User: The target is the Chromo domain-containing protein from Corchorus olitorius: MSRSKATRTAISMKLPSQRRVEEILADRTSIVRRKPTHEYLVKWQGLGSEEVSWERALDLQAFQQKIEEFIATKSTRSSTV

The starting nanobody, numbered sequentially like the target, is: QVQLQESGGGLVQAGGSLRLSCAGSGRTSSIDFMAWFRQAPGKEREFVSSITVGNGYTVYRDSVKGRFTIARDNAANAVYLQMNSLKPEDTAVYYCAASLRFERGFYWGQGTQVTVSS

Expert: All structures and outcomes here come from comparing computed models of the interface, not from measurements.

User: What happens with tyrosine in place of the binder's Ser50 and arginine in place of its Thr52?

Expert: The pair is predicted to bind worse than the start. These small CDR2 residues originally graze target Ala26 and Asp27. The variant has no reliable pose, so crowding by the larger side chains is only a guess.

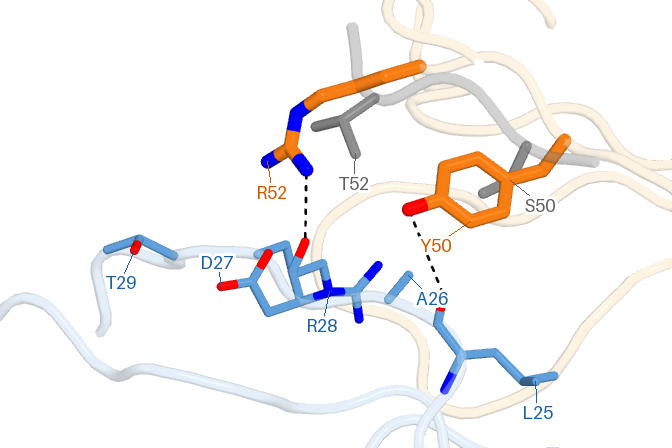
Tyr50 and Arg52 near target Ala26 and Asp27, with old side chains gray, new ones orange and target residues blue. Each close-up shows one of several predicted models, with close polar atoms joined by dashes; some don't hold up in repeat predictions, and the text doesn't count them.

User: What about aspartate in place of Tyr57, with lysine in place of Arg104?

Expert: This far outperforms the start in silico and becomes the running best. Tyr57 rests against target Lys74, whereas Asp57 forms a salt bridge with it. In CDR3, Lys104 keeps arginine's backbone hydrogen bond with target Trp54 and salt bridge with target Glu55. The larger chemical change is at 57, though this trial cannot divide the credit.

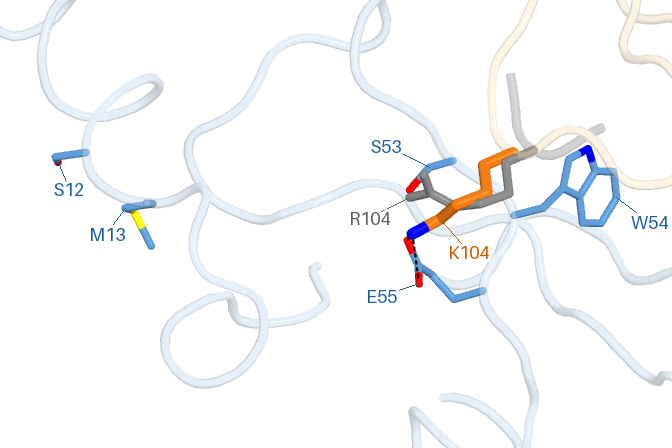
Lysine in place of Arg104, beside target Trp54 and Glu55.

User: And valine in place of Thr52?

Expert: It is predicted to bind better and is carried forward. Valine trades a hydroxyl for a methyl at similar size. Both residues only brush target Asp27, so the contacts do not explain the gain.

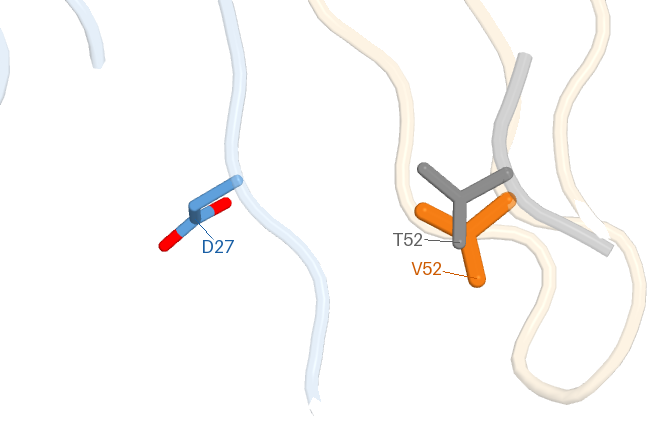
Valine in place of Thr52, near target Asp27.

User: How does glycine in place of Phe33 fare, with isoleucine in place of Thr58?

Expert: It underperforms the running best by a wide margin in silico. Phe33, in CDR1, lies against target Ala26, Leu41 and Trp54; glycine loses these contacts, while Ile58 gains only a glancing one with target Ser78. Uncovering that hydrophobic patch is the likely cost.

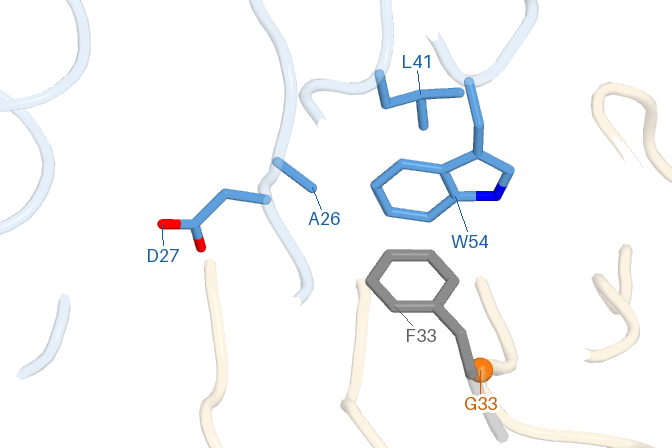
Glycine in place of Phe33, by target Ala26, Leu41 and Trp54.

User: And threonine in place of Phe33, with methionine in place of Arg101?

Expert: That design is predicted to bind worse. Thr33 still reaches target Trp54 but loses Ala26 and Leu41, and binder position 101 makes no lasting contact either way. Threonine seems too small to cover the patch, although its effect is not isolated.

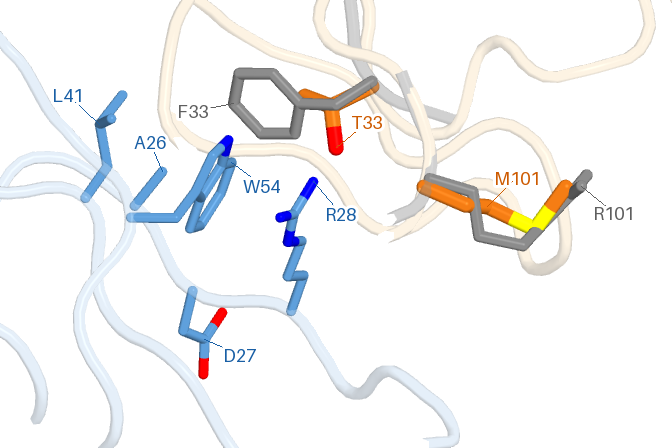
Thr33 and Met101 substitutions, with target Ala26, Leu41 and Trp54.

User: What of leucine in place of Phe33 and tyrosine in place of Val59?

Expert: Predicted binding is far worse. Leucine stays hydrophobic but lacks the flat ring, and tyrosine adds bulk where Val59 skims target Leu25, Phe70, Lys74 and Arg77. No dependable pose emerges, and either substitution could be responsible.

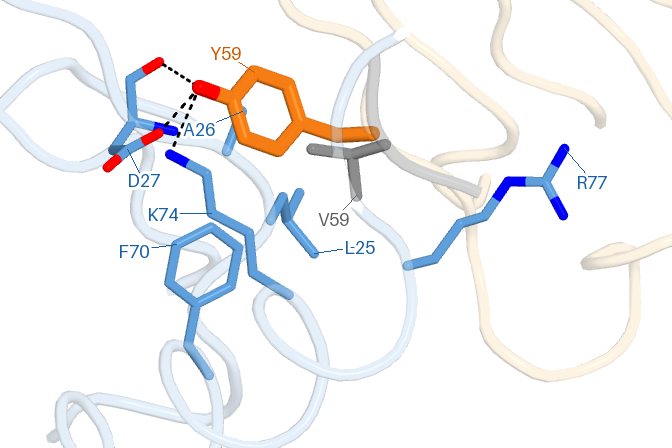
Tyrosine in place of Val59, near target Leu25, Phe70, Lys74 and Arg77.

User: Suppose tyrosine in place of Val59 comes with threonine in place of Asp32?

Expert: This also underperforms heavily in silico. Threonine lacks the charge behind Asp32's salt bridge with target Arg28, and the new pose is too uncertain to read. Tyr59 is a suspect common to both trials, but it is not tested alone.

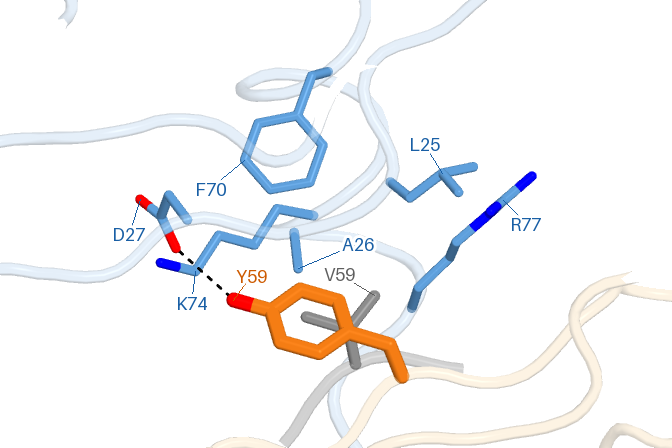
Tyrosine in place of Val59, with target Ala26, Phe70 and Lys74.

User: What does leucine in place of Lys104 do alone?

Expert: The variant is predicted to bind worse. Leucine keeps the backbone hydrogen bond with target Trp54 and adds packing there, but gives up the salt bridge with target Glu55. The charge pair appears worth more than the hydrophobic contact.

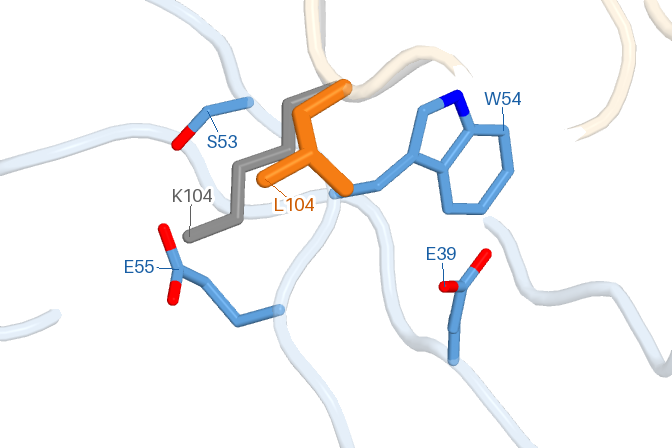
Leucine in place of Lys104, beside target Trp54 and Glu55.

User: How about arginine in place of the binder's Ser30 and leucine in place of Phe106?

Expert: Together they outperform the running best in silico, and both are kept. Binder position 30 has no stable contact before or after. Phe106 meets target Leu41, Val52 and Trp54, while leucine meets only Val52. Binder Ser99 now packs against target Trp54 but loses its hydrogen bond to target Arg28, and binder Lys65 bonds to the backbone of target Thr73. The smaller leucine may let CDR3 settle differently, though arginine could contribute too.

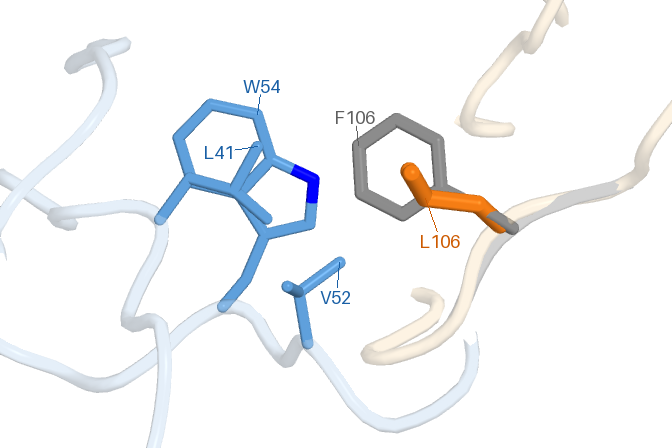
Leucine in place of Phe106, by target Leu41, Val52 and Trp54.

User: And glutamate in place of Ser99?

Expert: It is predicted to bind far worse. Glutamate retains serine's contacts with target Trp54 and adds a salt bridge with target Arg28. However, the backbones of binder Leu100 and Glu103 lose their hydrogen bonds to Arg28, and binder Arg61 loses its salt bridge with target Glu23. The new charge may draw Arg28 away from the loop that holds it.

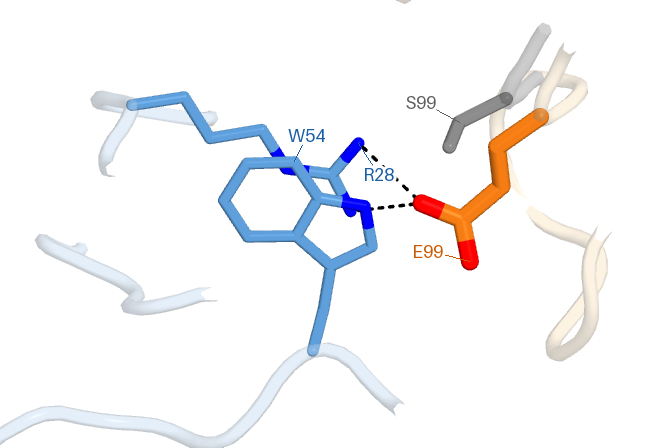
Glutamate in place of Ser99, with target Arg28 and Trp54.

User: What about aspartate in place of Asn55 and serine in place of Asp57?

Expert: Predicted binding is about the same, so the running best stands. Binder position 55 makes no firm contact in either form. Ser57 loses the salt bridge with target Lys74 but also removes a negative charge near target Asp27, and these effects may cancel.

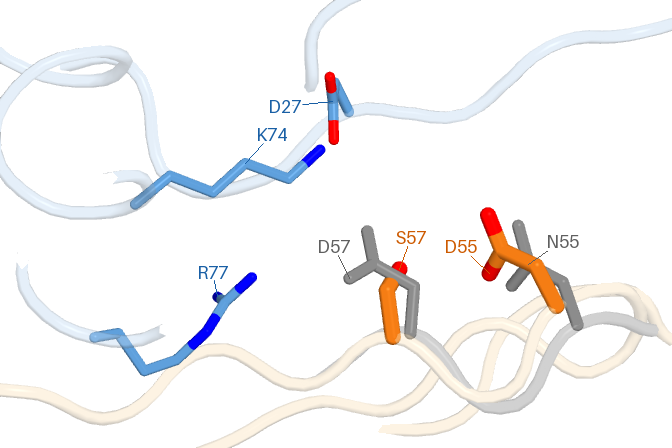
Asp55 and Ser57 substitutions, near target Asp27, Lys74 and Arg77.

User: And asparagine in place of Asp57, by itself?

Expert: It roughly ties in silico and is not adopted. The neutral amide gives up both the attraction to target Lys74 and the repulsion from target Asp27, consistent with the same trade-off.

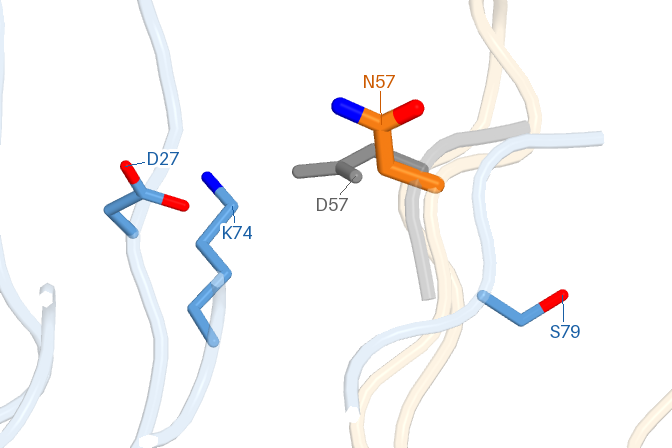
Asparagine in place of Asp57, near target Asp27 and Lys74.

User: What follows from isoleucine in place of Phe33 and threonine in place of Val59?

Expert: The design underperforms greatly in silico. It removes the ring from the hydrophobic patch and adds a hydroxyl where Val59 now nestles against target Phe70 and Lys74. Both could weaken nonpolar packing, but there is no trustworthy pose to confirm that.

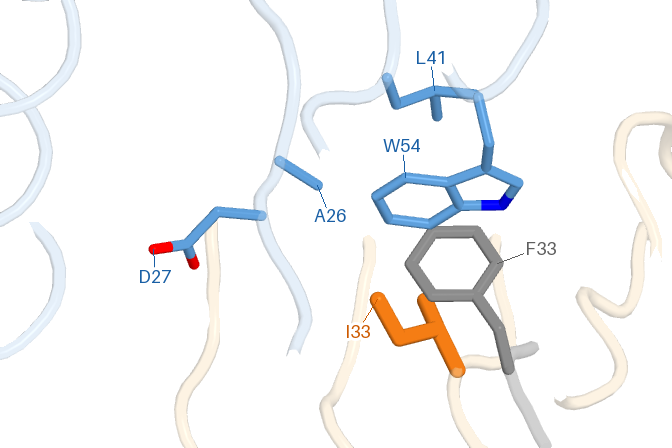
Isoleucine in place of Phe33, by target Ala26, Leu41 and Trp54.

User: How about tyrosine in place of Ser99 with tryptophan in place of Glu103?

Expert: This pair is predicted to bind much worse. Ser99 hydrogen-bonds to target Trp54, and Glu103's backbone to target Arg28. Two large rings may disrupt that fit, though the variant cannot be placed on the target with confidence.

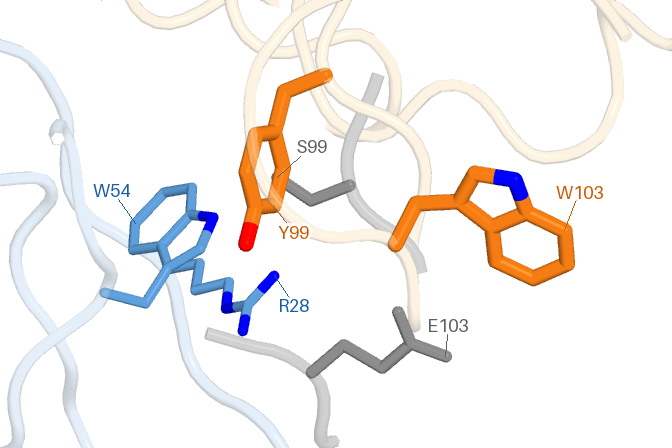
Tyr99 and Trp103 substitutions, with target Arg28 and Trp54.

User: And proline in place of Phe33, with tyrosine in place of Phe102?

Expert: In silico, it falls far below the running best. Pro33 touches target Arg28 and Trp54 but leaves Ala26 and Leu41. Tyr102 exchanges packing against target Val32 for packing and a hydrogen bond at target Ile31. The binder shifts, and its Asp32 trades the salt bridge with Arg28 for a backbone hydrogen bond. The new contacts apparently cannot repay these losses.

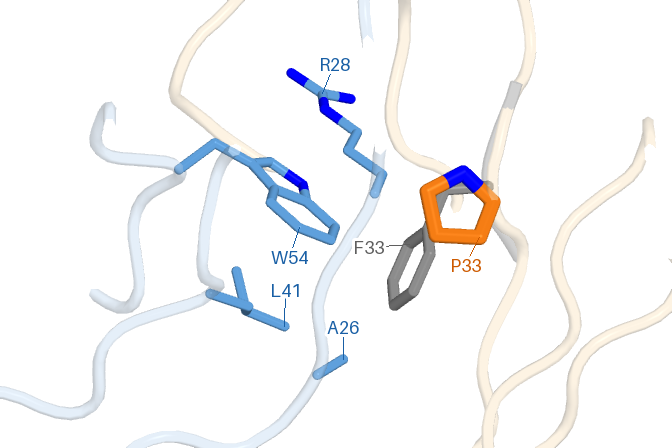
Proline in place of Phe33, with target Ala26, Arg28, Leu41 and Trp54.

User: What about tyrosine in place of Ser50 and alanine in place of Phe102?

Expert: The combination is predicted to bind worse. Tyr50 presses against target Ala26, which serine only grazes, while Ala102 loses target Val32 and makes a backbone hydrogen bond to target Ser30. Binder Phe47 and Val59 also part from target Leu25 and Phe70, respectively. Lost hydrophobic packing is a plausible cause.

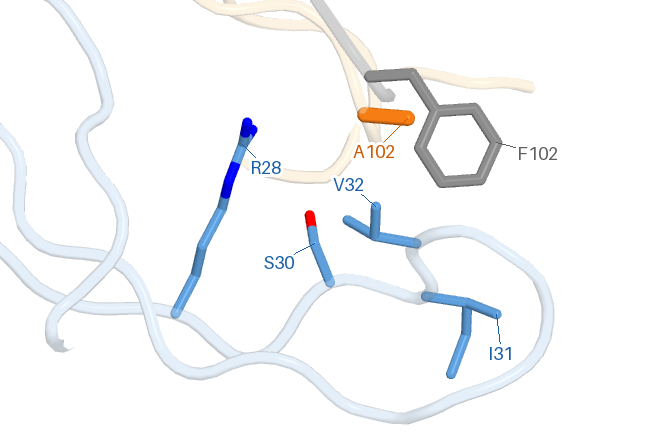
Alanine in place of Phe102, near target Ser30, Ile31 and Val32.

User: And methionine in place of Thr58?

Expert: The prediction hardly changes, and threonine stays. Thr58 only brushes target Lys74 and methionine finds no steady partner, suggesting that this side chain contributes little.

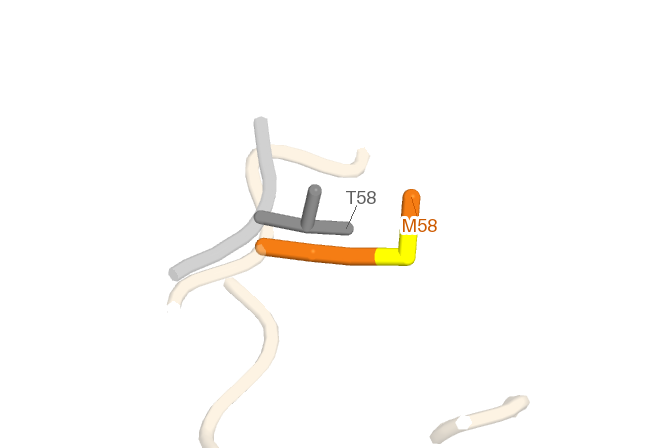
Methionine in place of Thr58, with no target residue close enough to draw.

User: What happens with serine in place of Asp57 and arginine in place of Lys104?

Expert: This performs about level with the running best in silico and is not kept. Ser57 replaces the salt bridge to target Lys74 with a hydrogen bond, and Arg104 makes the same contacts as lysine. The earlier large gain may therefore owe more to removing Tyr57 than to aspartate or lysine specifically.

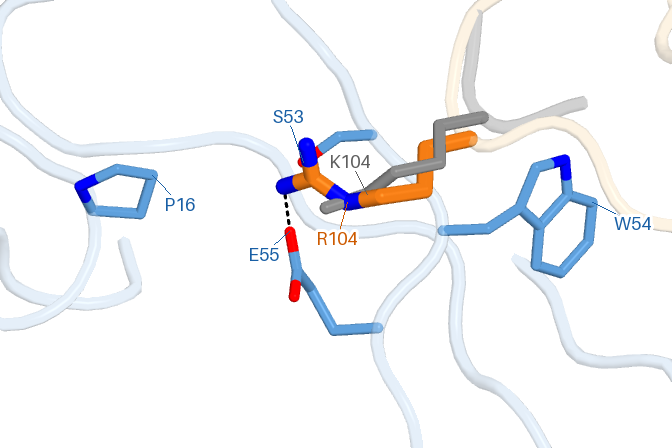
Arginine in place of Lys104, beside target Trp54 and Glu55.

User: Which design is best overall, and what does this target want?

Expert: The best carries the Arg30, Val52, Asp57, Lys104 and Leu106 substitutions and is predicted to bind far better than the start: QVQLQESGGGLVQAGGSLRLSCAGSGRTSRIDFMAWFRQAPGKEREFVSSIVVGNGDTVYRDSVKGRFTIARDNAANAVYLQMNSLKPEDTAVYYCAASLRFEKGLYWGQGTQVTVSS

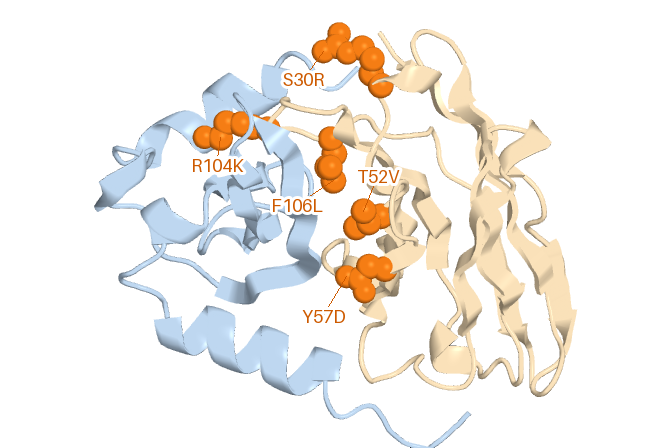
The final complex, with the target pale blue, the binder pale orange and side chains that differ from the start as orange spheres.

The predictions favor phenylalanine at binder position 33, covering target Ala26, Leu41 and Trp54; every design replacing it underperforms, though each carries a second substitution. They also favor holding target Arg28 with binder Asp32 and the CDR3 backbone, a small serine at 99, and lysine or arginine at 104 opposite target Glu55. Hydrophobic binder residues Phe47, Val59, Phe102 and Leu106 meet target Leu25, Phe70, Val32 and Val52, respectively, while framework residues Phe37, Arg45 and Trp108 surround target Ser49.

In the binder's CDR2, valine is preferred to threonine at 52, and aspartate, serine and asparagine serve about equally at 57. The models argue against glutamate at 99, against losing the positive charge at 104 and, from paired substitutions only, against bulky rings at 50, 59 and 99.